# A helical minibinder against ribonuclease H

The starting design was a 91-residue helical minibinder, modelled with its fourth helix lying across ribonuclease H from Actinomycetes. Every structure described here was computed, and every gain, loss or neutral result is likewise an estimate rather than a measurement.

Target sequence: MTIIAAADGSALGNPGPAGWAWYVDESCWAAGGWPESTNNRGELTAVLELLRATAAAGLAGEELLIQADSQYVINSLTKWRHGWKKRGWRKADGKPVLNEDLMKALDAELAGRQVRFEWVKGHAGHPANERADDLARGAATAYQQGGSVPSGPGWPGVADGGRNGQDGDLASQSSGAAPASPQAHDTLF

Starting design: MTVNERLDELMEKIQELTRRYDKLGYKPEDMAELERIRREMKESEEEFKEVVEGLTPEDKRDVEIKKKVAFLDGAYDYLAGQLKEKIEAIQ

In silico complex, binder last:
Amino acid sequence: MTIIAAADGSALGNPGPAGWAWYVDESCWAAGGWPESTNNRGELTAVLELLRATAAAGLAGEELLIQADSQYVINSLTKWRHGWKKRGWRKADGKPVLNEDLMKALDAELAGRQVRFEWVKGHAGHPANERADDLARGAATAYQQGGSVPSGPGWPGVADGGRNGQDGDLASQSSGAAPASPQAHDTLF
Amino acid sequence: MTVNERLDELMEKIQELTRRYDKLGYKPEDMAELERIRREMKESEEEFKEVVEGLTPEDKRDVEIKKKVAFLDGAYDYLAGQLKEKIEAIQ
């Protein structure tokens, strides 16, 4: 069986209120976010949460096709991370790899998995990608406005002590949150 | 040209250089092309730095520009690391 899912992030400032989402269909999706993060961290977190959700559902042995609209995310995860890992998660200039924490977590979750990526052009009518974008933006908007985060049903049949969508405290604590301290605001990113 | 168009051309160039790199092995006869790729990559990266230095505050908030800049930053880093490793292995 091949699982096909879209993953996307959204930020209402960069940095600013931000969200992530993965989407399979209307009965199988999740979203979350932060009061402050970046668009790229949202997109990386969406993939991470999808990997974790499928593993928790007992589906780590299935082929997973992830649709994403970011060449940065796809190249990071399919190609660049291997060199970064070999070099201790350092760029060629010796600086830490951007989003190192998420890259390490993703590397661990991808190990032993059958995962492929399909690039889709953002905002070009790809229904699942547009849905993931809407859900990520909805989470970001909830953080901007102080409302409840619509975190989704998750994976059907997976037990969870604090249900997604009804436990705003847990949904807001997704992995990959941006650091609280200021960073270089206009990094090459 | 717009910032987006300049970034798109840079993305095309670094992808071309990476495809050329991917065809090469660890043999002395590959050295001349590896050095050409390194030179072209450095020239492309200098233009990239100029584009980034010229970004307006509005550009820096534009999600599509940010995605392209993040890709280019990673792509230059990747190819630089690959070229260094292969050139050193031949030498």
């Amino acid at each position: 069986m091949t699982i096909i899912a879209a993953a996307d992030g959204s930020a209402l400032g960069n940095p600013g209120p931000a969200g992530w989402a993965w989407y399979v269909d209307e009965s199988c999706w999740a979203a979350g976010g932060w009061p402050e993060s970046t668009n790229n961290r949202g997109e990386l977190t969406a993939v991470l949460e999808l990997l974790r959700a499928t593993a928790a559902a007992g589906l780590a042995g299935e082929e997973l096709l992830i649709q994403a609209d970011s060449q940065y995310v796809i190249n990071s995860l399919t190609k660049w991370r291997h060199g970064w890992k070999k070099r201790g998660w350092r760029k060629a200039d010796g600086k830490p790899v951007l989003n190192e924490d998420l890259m390490k977590a993703l590397d661990a979750e991808l190990a032993g998995r059958q995962v492929r990526f399909e690039w889709v052009k953002g905002h070009a009518g790809h229904p699942a990608n547009e849905r993931a974008d809407d859900l990520a933006r909805g989470a970001a908007t909830a953080y901007q406005q102080g409302g409840s985060v619509p975190s989704g049903p998750g994976w059907p049949g997976v037990a969870d002590g604090g249900r997604n969508g009804q436990d705003g405290d847990l949904a807001s604590q997704s992995s990959g949150a941006a650091p609280a301290s200021p960073q270089a605001h206009d990094t090459l990113f | 040209m717009t910032v987006n168009e300049r970034l798109d051309e840079l993305m095309e160039k670094i992808q071309e250089l990476t495809r050329r790199y991917d065809k090469l092995g660890y043999k002395p006869e590959d050295m001349a092309e590896l050095e050409r790729i390194r030179r072209e990559m450095k020239e492309s990266e200098e233009e990239f730095k100029e584009v980034v230095e010229g970004l307006t505050p509005e550009d820096k908030r534009d999600v599509e520009i940010k995605k392209k800049v993040a890709f280019l930053d990673g792509a230059y880093d990747y190819l630089a690391g690959q070229l260094k490793e292969k050139i050193e292995a031949i030498q």

At one end of that helix, binder Lys66 hydrogen-bonded to the backbone of target Asn14, and binder Lys67 formed salt bridges with target Glu43 and Asp69. In the middle, the binder's Ala70 rested against the target's Tyr72, while its Phe71, Ala75 and Tyr78 gathered around target Trp80. Binder Asp73 and Asp77 faced the target loop carrying Lys91, and binder Glu85 paired with target Lys86.

Each step mutated the best binder so far, called the incumbent, and was judged against it. Mutations were carried forward only when the variant came out ahead.

## The aromatic surface at target Tyr72 and Trp80

Step 1, D22Y/G74Y, replaced an aspartate that grazed target Lys79 and a glycine that grazed target Trp80. The pair was predicted to be very harmful. The variant could not be placed reliably on the target. A tyrosine may not fit where glycine let the helix approach closely, although neither mutation was tested alone.

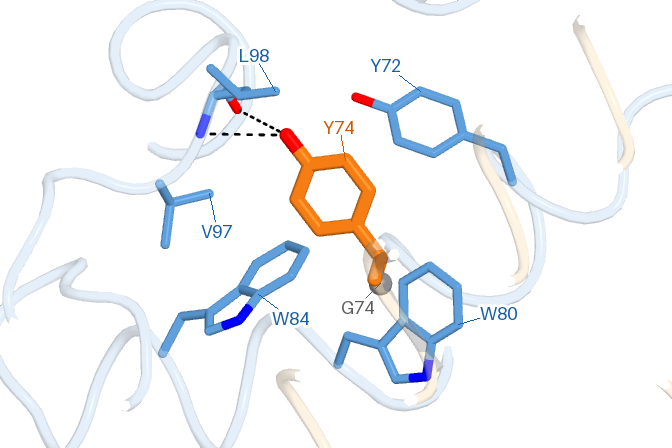
G74Y is shown with the old residue in gray, the new side chain in orange, and target Tyr72, Trp80, Trp84, Val97 and Leu98 in blue. Only one of the repeated predictions is pictured each time, with dashes for its possible hydrogen bonds; the text counts only contacts that most of the models share.

In step 2, F71V/E85Y changed the ring lying against target Gln71 and Trp80 and the glutamate paired with target Lys86. The variant scored below the incumbent. Binder Val71 met target Gln71 and Tyr72 but missed Trp80, and binder Tyr85 found no lasting partner. Losing either the aromatic contact or the salt bridge could account for the decline.

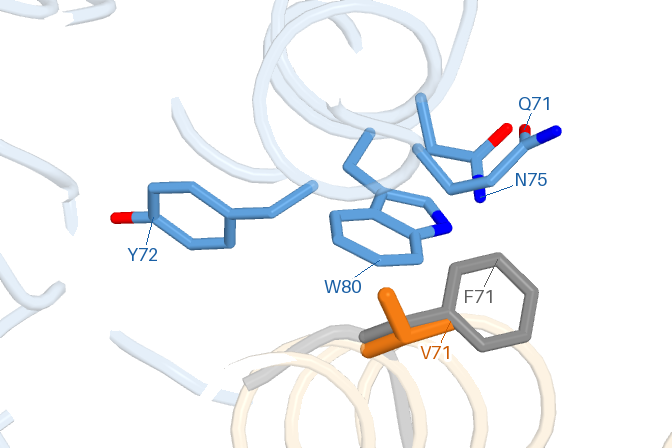
F71V is shown beside target Gln71, Tyr72, Asn75 and Trp80.

Step 3, A70I/A75F, enlarged two alanines that touched target Tyr72 and Trp80, respectively. It came out behind in the prediction. The isoleucine still met target Tyr72, and the new phenylalanine reached target Asn75, Lys79 and Trp80. Binder Phe71, however, lost Trp80, suggesting that the added bulk displaced existing packing.

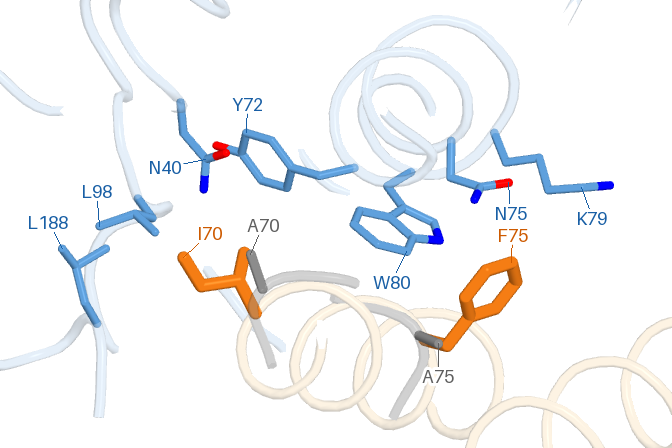
A70I/A75F appears with target residues including Tyr72, Asn75, Lys79 and Trp80.

Step 4 made F71W alone, widening the ring that lay against target Gln71 and Trp80. This was predicted to be harmless but no better, so the incumbent stayed. The tryptophan kept both partners and added target Tyr72. The site apparently accepted either large aromatic side chain.

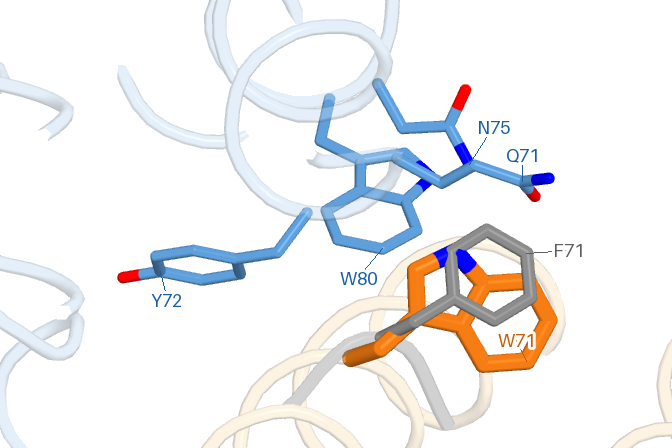
F71W is drawn among target Gln71, Tyr72, Asn75 and Trp80.

## Target Trp84 and the Lys91 loop

Step 5 was A70L/D77H. The alanine had touched target Tyr72, while the aspartate had leaned on target Lys91 and hydrogen-bonded to target Trp84 and the Ala92 backbone. The variant scored far below the incumbent. The leucine added target Asn40, but the histidine kept only Lys91. The missing hydrogen bonds were a plausible cause, with the bulkier leucine possibly contributing.

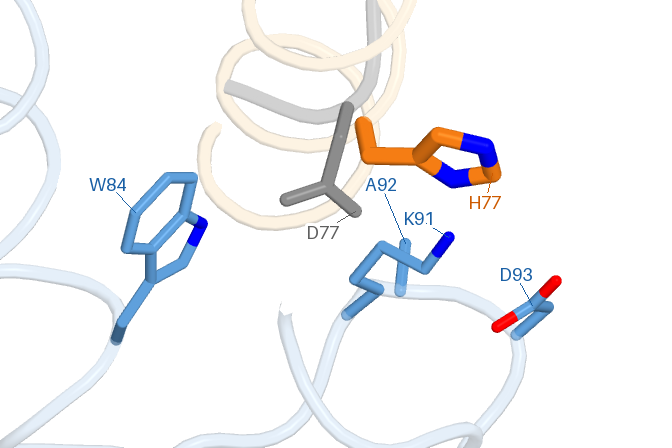
D77H is shown with target Trp84, Lys91, Ala92 and Asp93.

Step 6, D77I, changed only that aspartate between target Trp84 and Ala92. It came out far behind in the prediction. Isoleucine touched target Trp84 and Lys91 but made neither hydrogen bond, and a new bond from binder Gln82 to target Arg87 did not compensate. A carboxylate can accept bonds from both an indole NH and a backbone NH, a role that nonpolar contact probably could not fill.

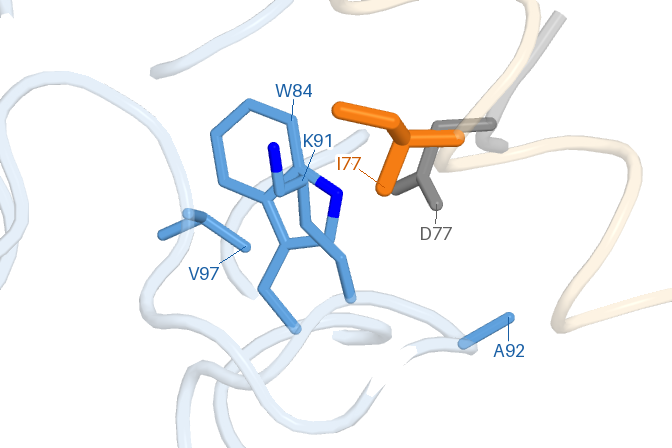
D77I appears beside target Trp84, Lys91, Ala92 and Val97.

## A binder loop and the flank at target Lys79

Step 7, L55M, altered a binder loop residue with no persistent target contact. The variant scored level with the incumbent and was not retained. Methionine also stayed off the target, consistent with a conservative exchange outside the interface.

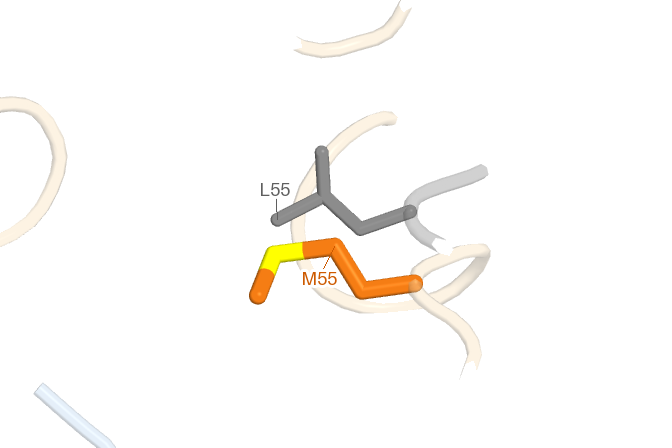
L55M is shown with no target residue near enough to draw.

In step 8, Y78Q replaced a ring that rested on target Lys79 and Trp80. The mutation was predicted to be harmful. Glutamine held on to Trp80 but lost Lys79, probably because it lacked the broad face needed to cover both the indole and the lysine's hydrocarbon stem.

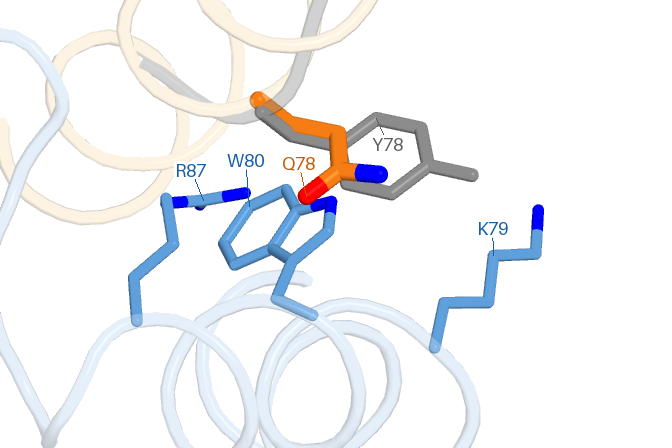
Y78Q is drawn with target Lys79, Trp80 and Arg87.

Step 9, D22E/G81A, added one carbon each to an aspartate at the edge of target Lys79 and a glycine that brushed target Arg87 and Ala92. It came out ahead in the prediction and became the incumbent. Binder Glu22 formed a salt bridge with target Lys79, while binder Ala81 only skimmed target Arg87. Glutamate's longer reach may have helped, as may alanine's preference for helices, but their effects were not separated.

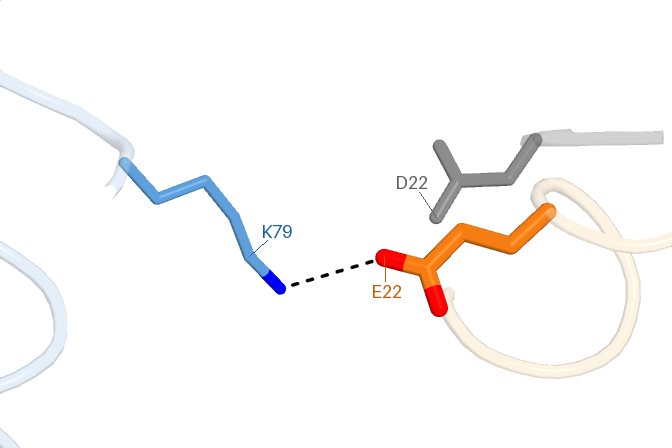
D22E is shown beside target Lys79.

## Along the binder's contact face

Step 10, F71S, removed a ring that now touched target Gln71, Tyr72, Asn75 and Trp80. The result scored far below the new incumbent. Serine hydrogen-bonded to the backbone of target Tyr72, but the ring's packing was gone, and binder Ala75 also lost target Trp80. Together with the valine and tryptophan variants, this suggested a need for a large nonpolar surface.

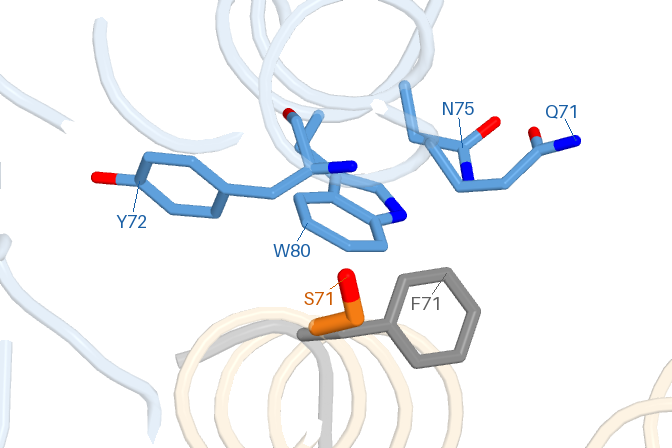
F71S appears among target Gln71, Tyr72, Asn75 and Trp80.

Step 11, R61V/D77P, changed an arginine in marginal contact with target Asn14 and the aspartate bonded to target Trp84 and Ala92. The prediction put it far behind, and no dependable binding arrangement emerged. Proline cannot reproduce the carboxylate's bonds and may have distorted the helix, though the valine's share was unknown.

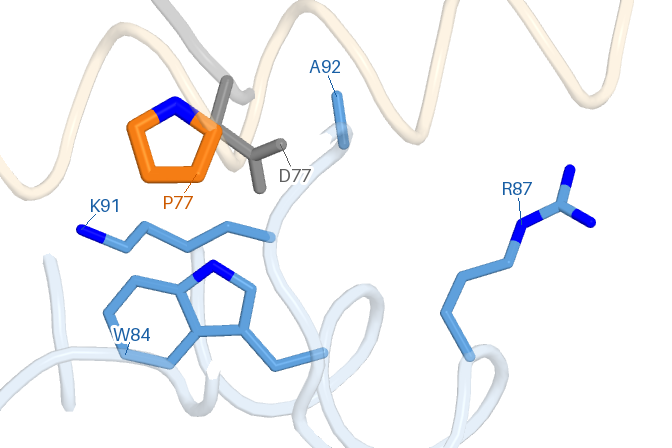
D77P is drawn with target Trp84, Arg87, Lys91 and Ala92.

In step 12, A70R/Y78F replaced the alanine against target Tyr72 and the tyrosine against target Lys79 and Trp80. The combination was predicted to be very harmful. Phenylalanine preserved the tyrosine's contacts, and arginine spread over target Asn40, Tyr72, Leu98 and Phe189. Meanwhile, binder Val63 lost target Asn14 and Asn39, and binder Lys66 lost its hydrogen bond. The long arginine may have pried that end of the helix away, but it was not tested alone.

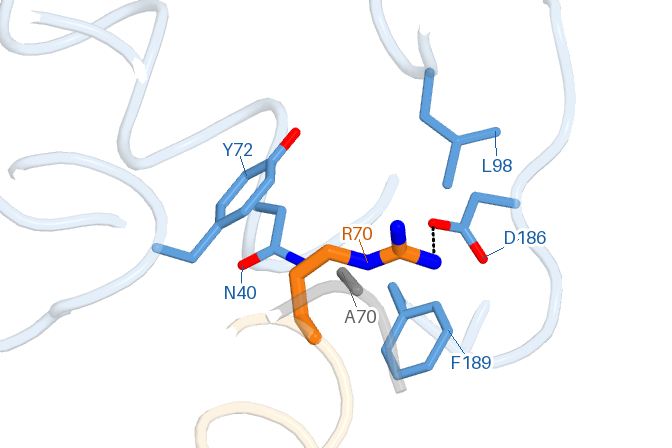
A70R is shown with target Asn40, Tyr72, Leu98, Asp186 and Phe189.

Step 13, D77L, put a similarly shaped hydrocarbon in place of the aspartate linking target Trp84 and Ala92. It scored far below the incumbent, and its position on the target was uncertain. As with isoleucine, the inference was that this site needed hydrogen-bond acceptors as well as a suitable shape.

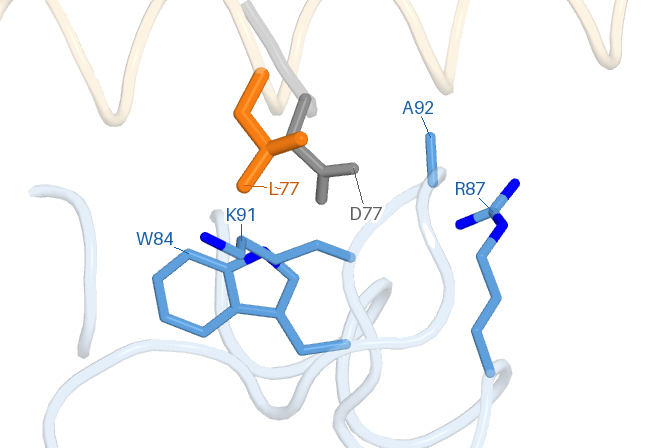
D77L appears beside target Trp84, Arg87, Lys91 and Ala92.

Step 14 was D73Y/G74K. The aspartate had paired with target Lys91 and touched Leu98, and the glycine had lain lightly against target Trp80 and Trp84. The variant came out far behind in the prediction, with no trustworthy model of the complex. Loss of the salt bridge, crowding of a lysine against the tryptophans, or both could have been responsible.

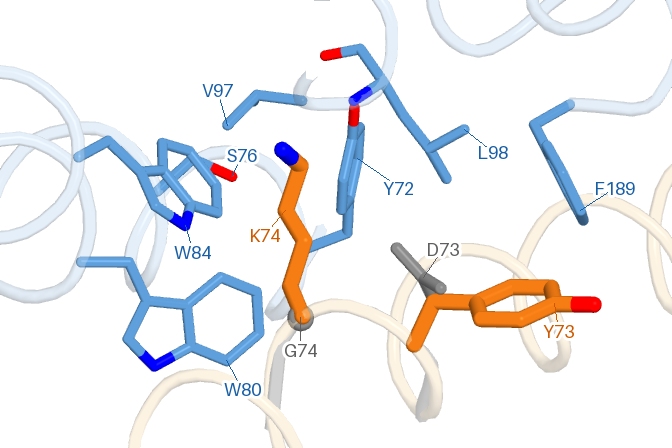
D73Y/G74K is laid onto the earlier design's pose, with target residues including Tyr72, Trp80, Trp84 and Leu98.

## The two ends of the fourth helix

Step 15, K66G, removed a lysine that hydrogen-bonded to the backbone of target Asn14 and touched target Leu188 and Phe189. The mutation was predicted to be helpful and was carried forward. Glycine made only faint contacts, and binder Lys67 gave up its salt bridge to target Glu43 while gaining target Asn39. Binder Lys60 acquired a backbone hydrogen bond to target Asn14, and binder Val63 traded target Asn14 for Gly13. Removing the side chain may have let this end settle more comfortably against the target loop.

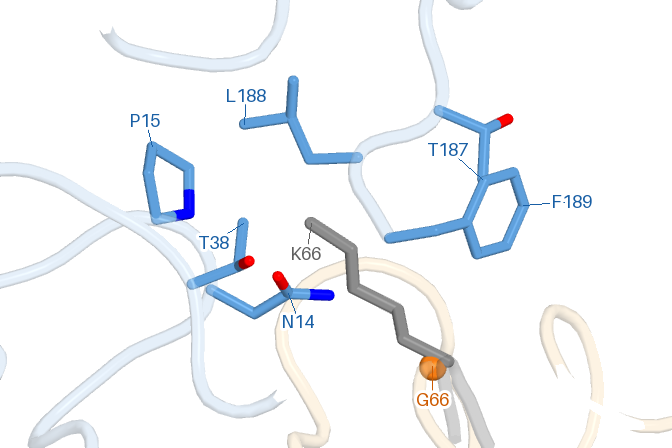
K66G is drawn with target residues including Asn14, Pro15, Leu188 and Phe189.

In step 16, D77Y/A81M replaced the aspartate bonded to target Trp84 and Ala92 and the alanine bordering target Arg87. The variant scored below the incumbent. Tyrosine lay against target Trp84, Lys91 and Ala92 and hydrogen-bonded to the Arg90 backbone, while methionine met target Arg87. These contacts may have partly offset the lost bonds, since other variants at binder position 77 had fared worse against their incumbents.

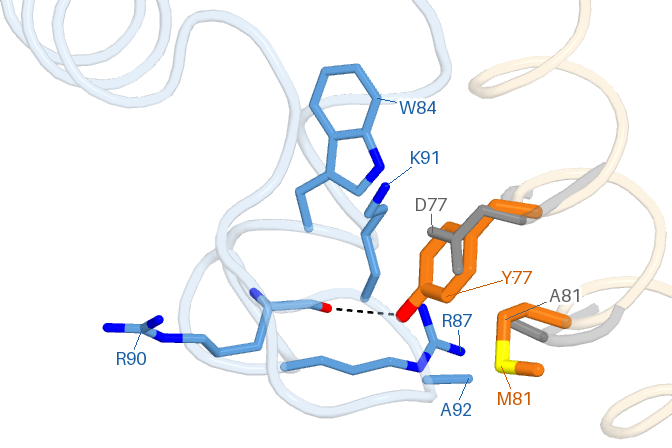
D77Y/A81M appears with target Trp84, Arg87, Arg90, Lys91 and Ala92.

## The binder's second helix and the centre of the interface

Step 17, K49L, changed a second-helix lysine that had no regular partner on the target. It was predicted to be harmless, offered no gain and was not kept. Leucine likewise made no lasting contact, which probably explained the neutral result.

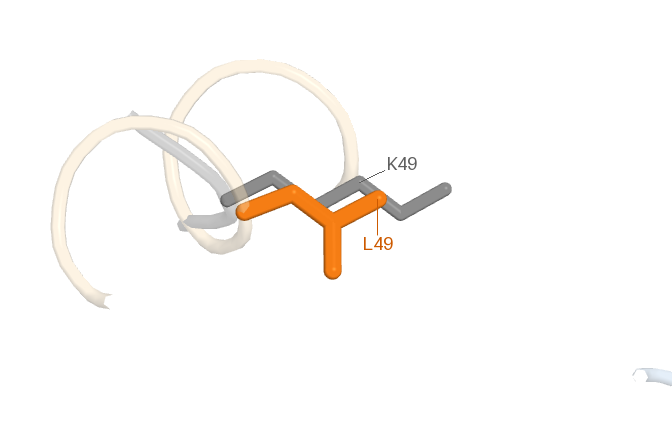
K49L is shown without target residues, as none lies close enough.

Step 18, A70M/G74V, enlarged the alanine touching target Tyr72 and Phe189 and the glycine skimming target Trp80 and Trp84. It came out far behind in the prediction. Methionine reached target Asn40, Tyr72 and Leu98, and valine met target Tyr72 and both tryptophans. The binder shifted, however, and its Lys60 and Val63 lost their hold on target Asn14, Gly13 and Asn39. Bulk at the centre seemed to gain local contacts at the expense of the overall fit.

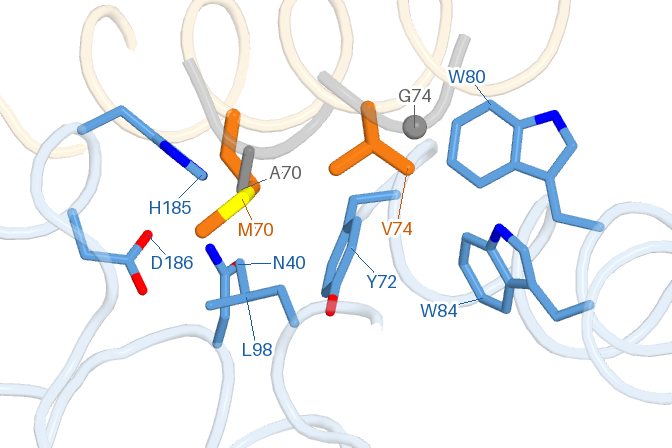
A70M/G74V is drawn with target residues including Asn40, Tyr72, Trp80, Trp84 and Leu98.

## The interface as a whole

The best design was the incumbent from step 15, carrying D22E/K66G/G81A. It scored far above the starting design in the prediction.

Final design: MTVNERLDELMEKIQELTRRYEKLGYKPEDMAELERIRREMKESEEEFKEVVEGLTPEDKRDVEIGKKVAFLDGAYDYLAAQLKEKIEAIQ

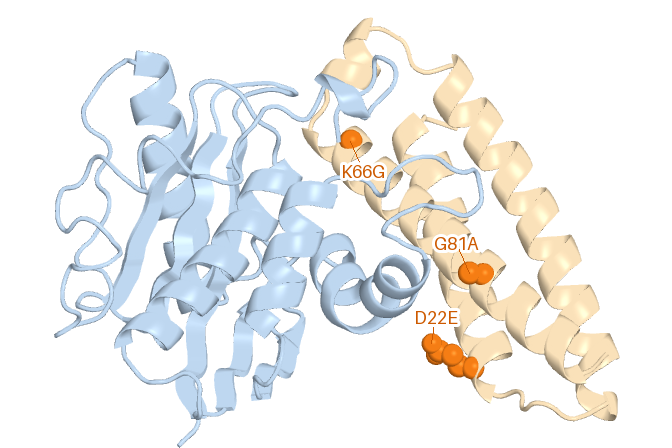
The final complex is shown with the target in pale blue, the binder in pale orange and the side chains that differ from the start as orange spheres.

The predictions favored a helix lying close against target Tyr72, Trp80 and Trp84. The best-supported preferences on the binder were Asp77, accepting hydrogen bonds from target Trp84 and Ala92, phenylalanine or tryptophan at position 71, and an aromatic ring at 78. Glycine was preferred to lysine at 66. Paired mutations gave less direct support for binder Glu22 opposite target Lys79, binder Asp73 opposite target Lys91, and alanine at binder position 81.

The predictions disfavored replacing the binder's carboxylate at 77 or removing its rings at 71 and 78. They also argued against enlarging its Ala70, Gly74 or Ala75, although those positions were changed only in double mutants. On this surface, small residues that let the helix sit close appeared to be worth more than large ones that touched more of the target.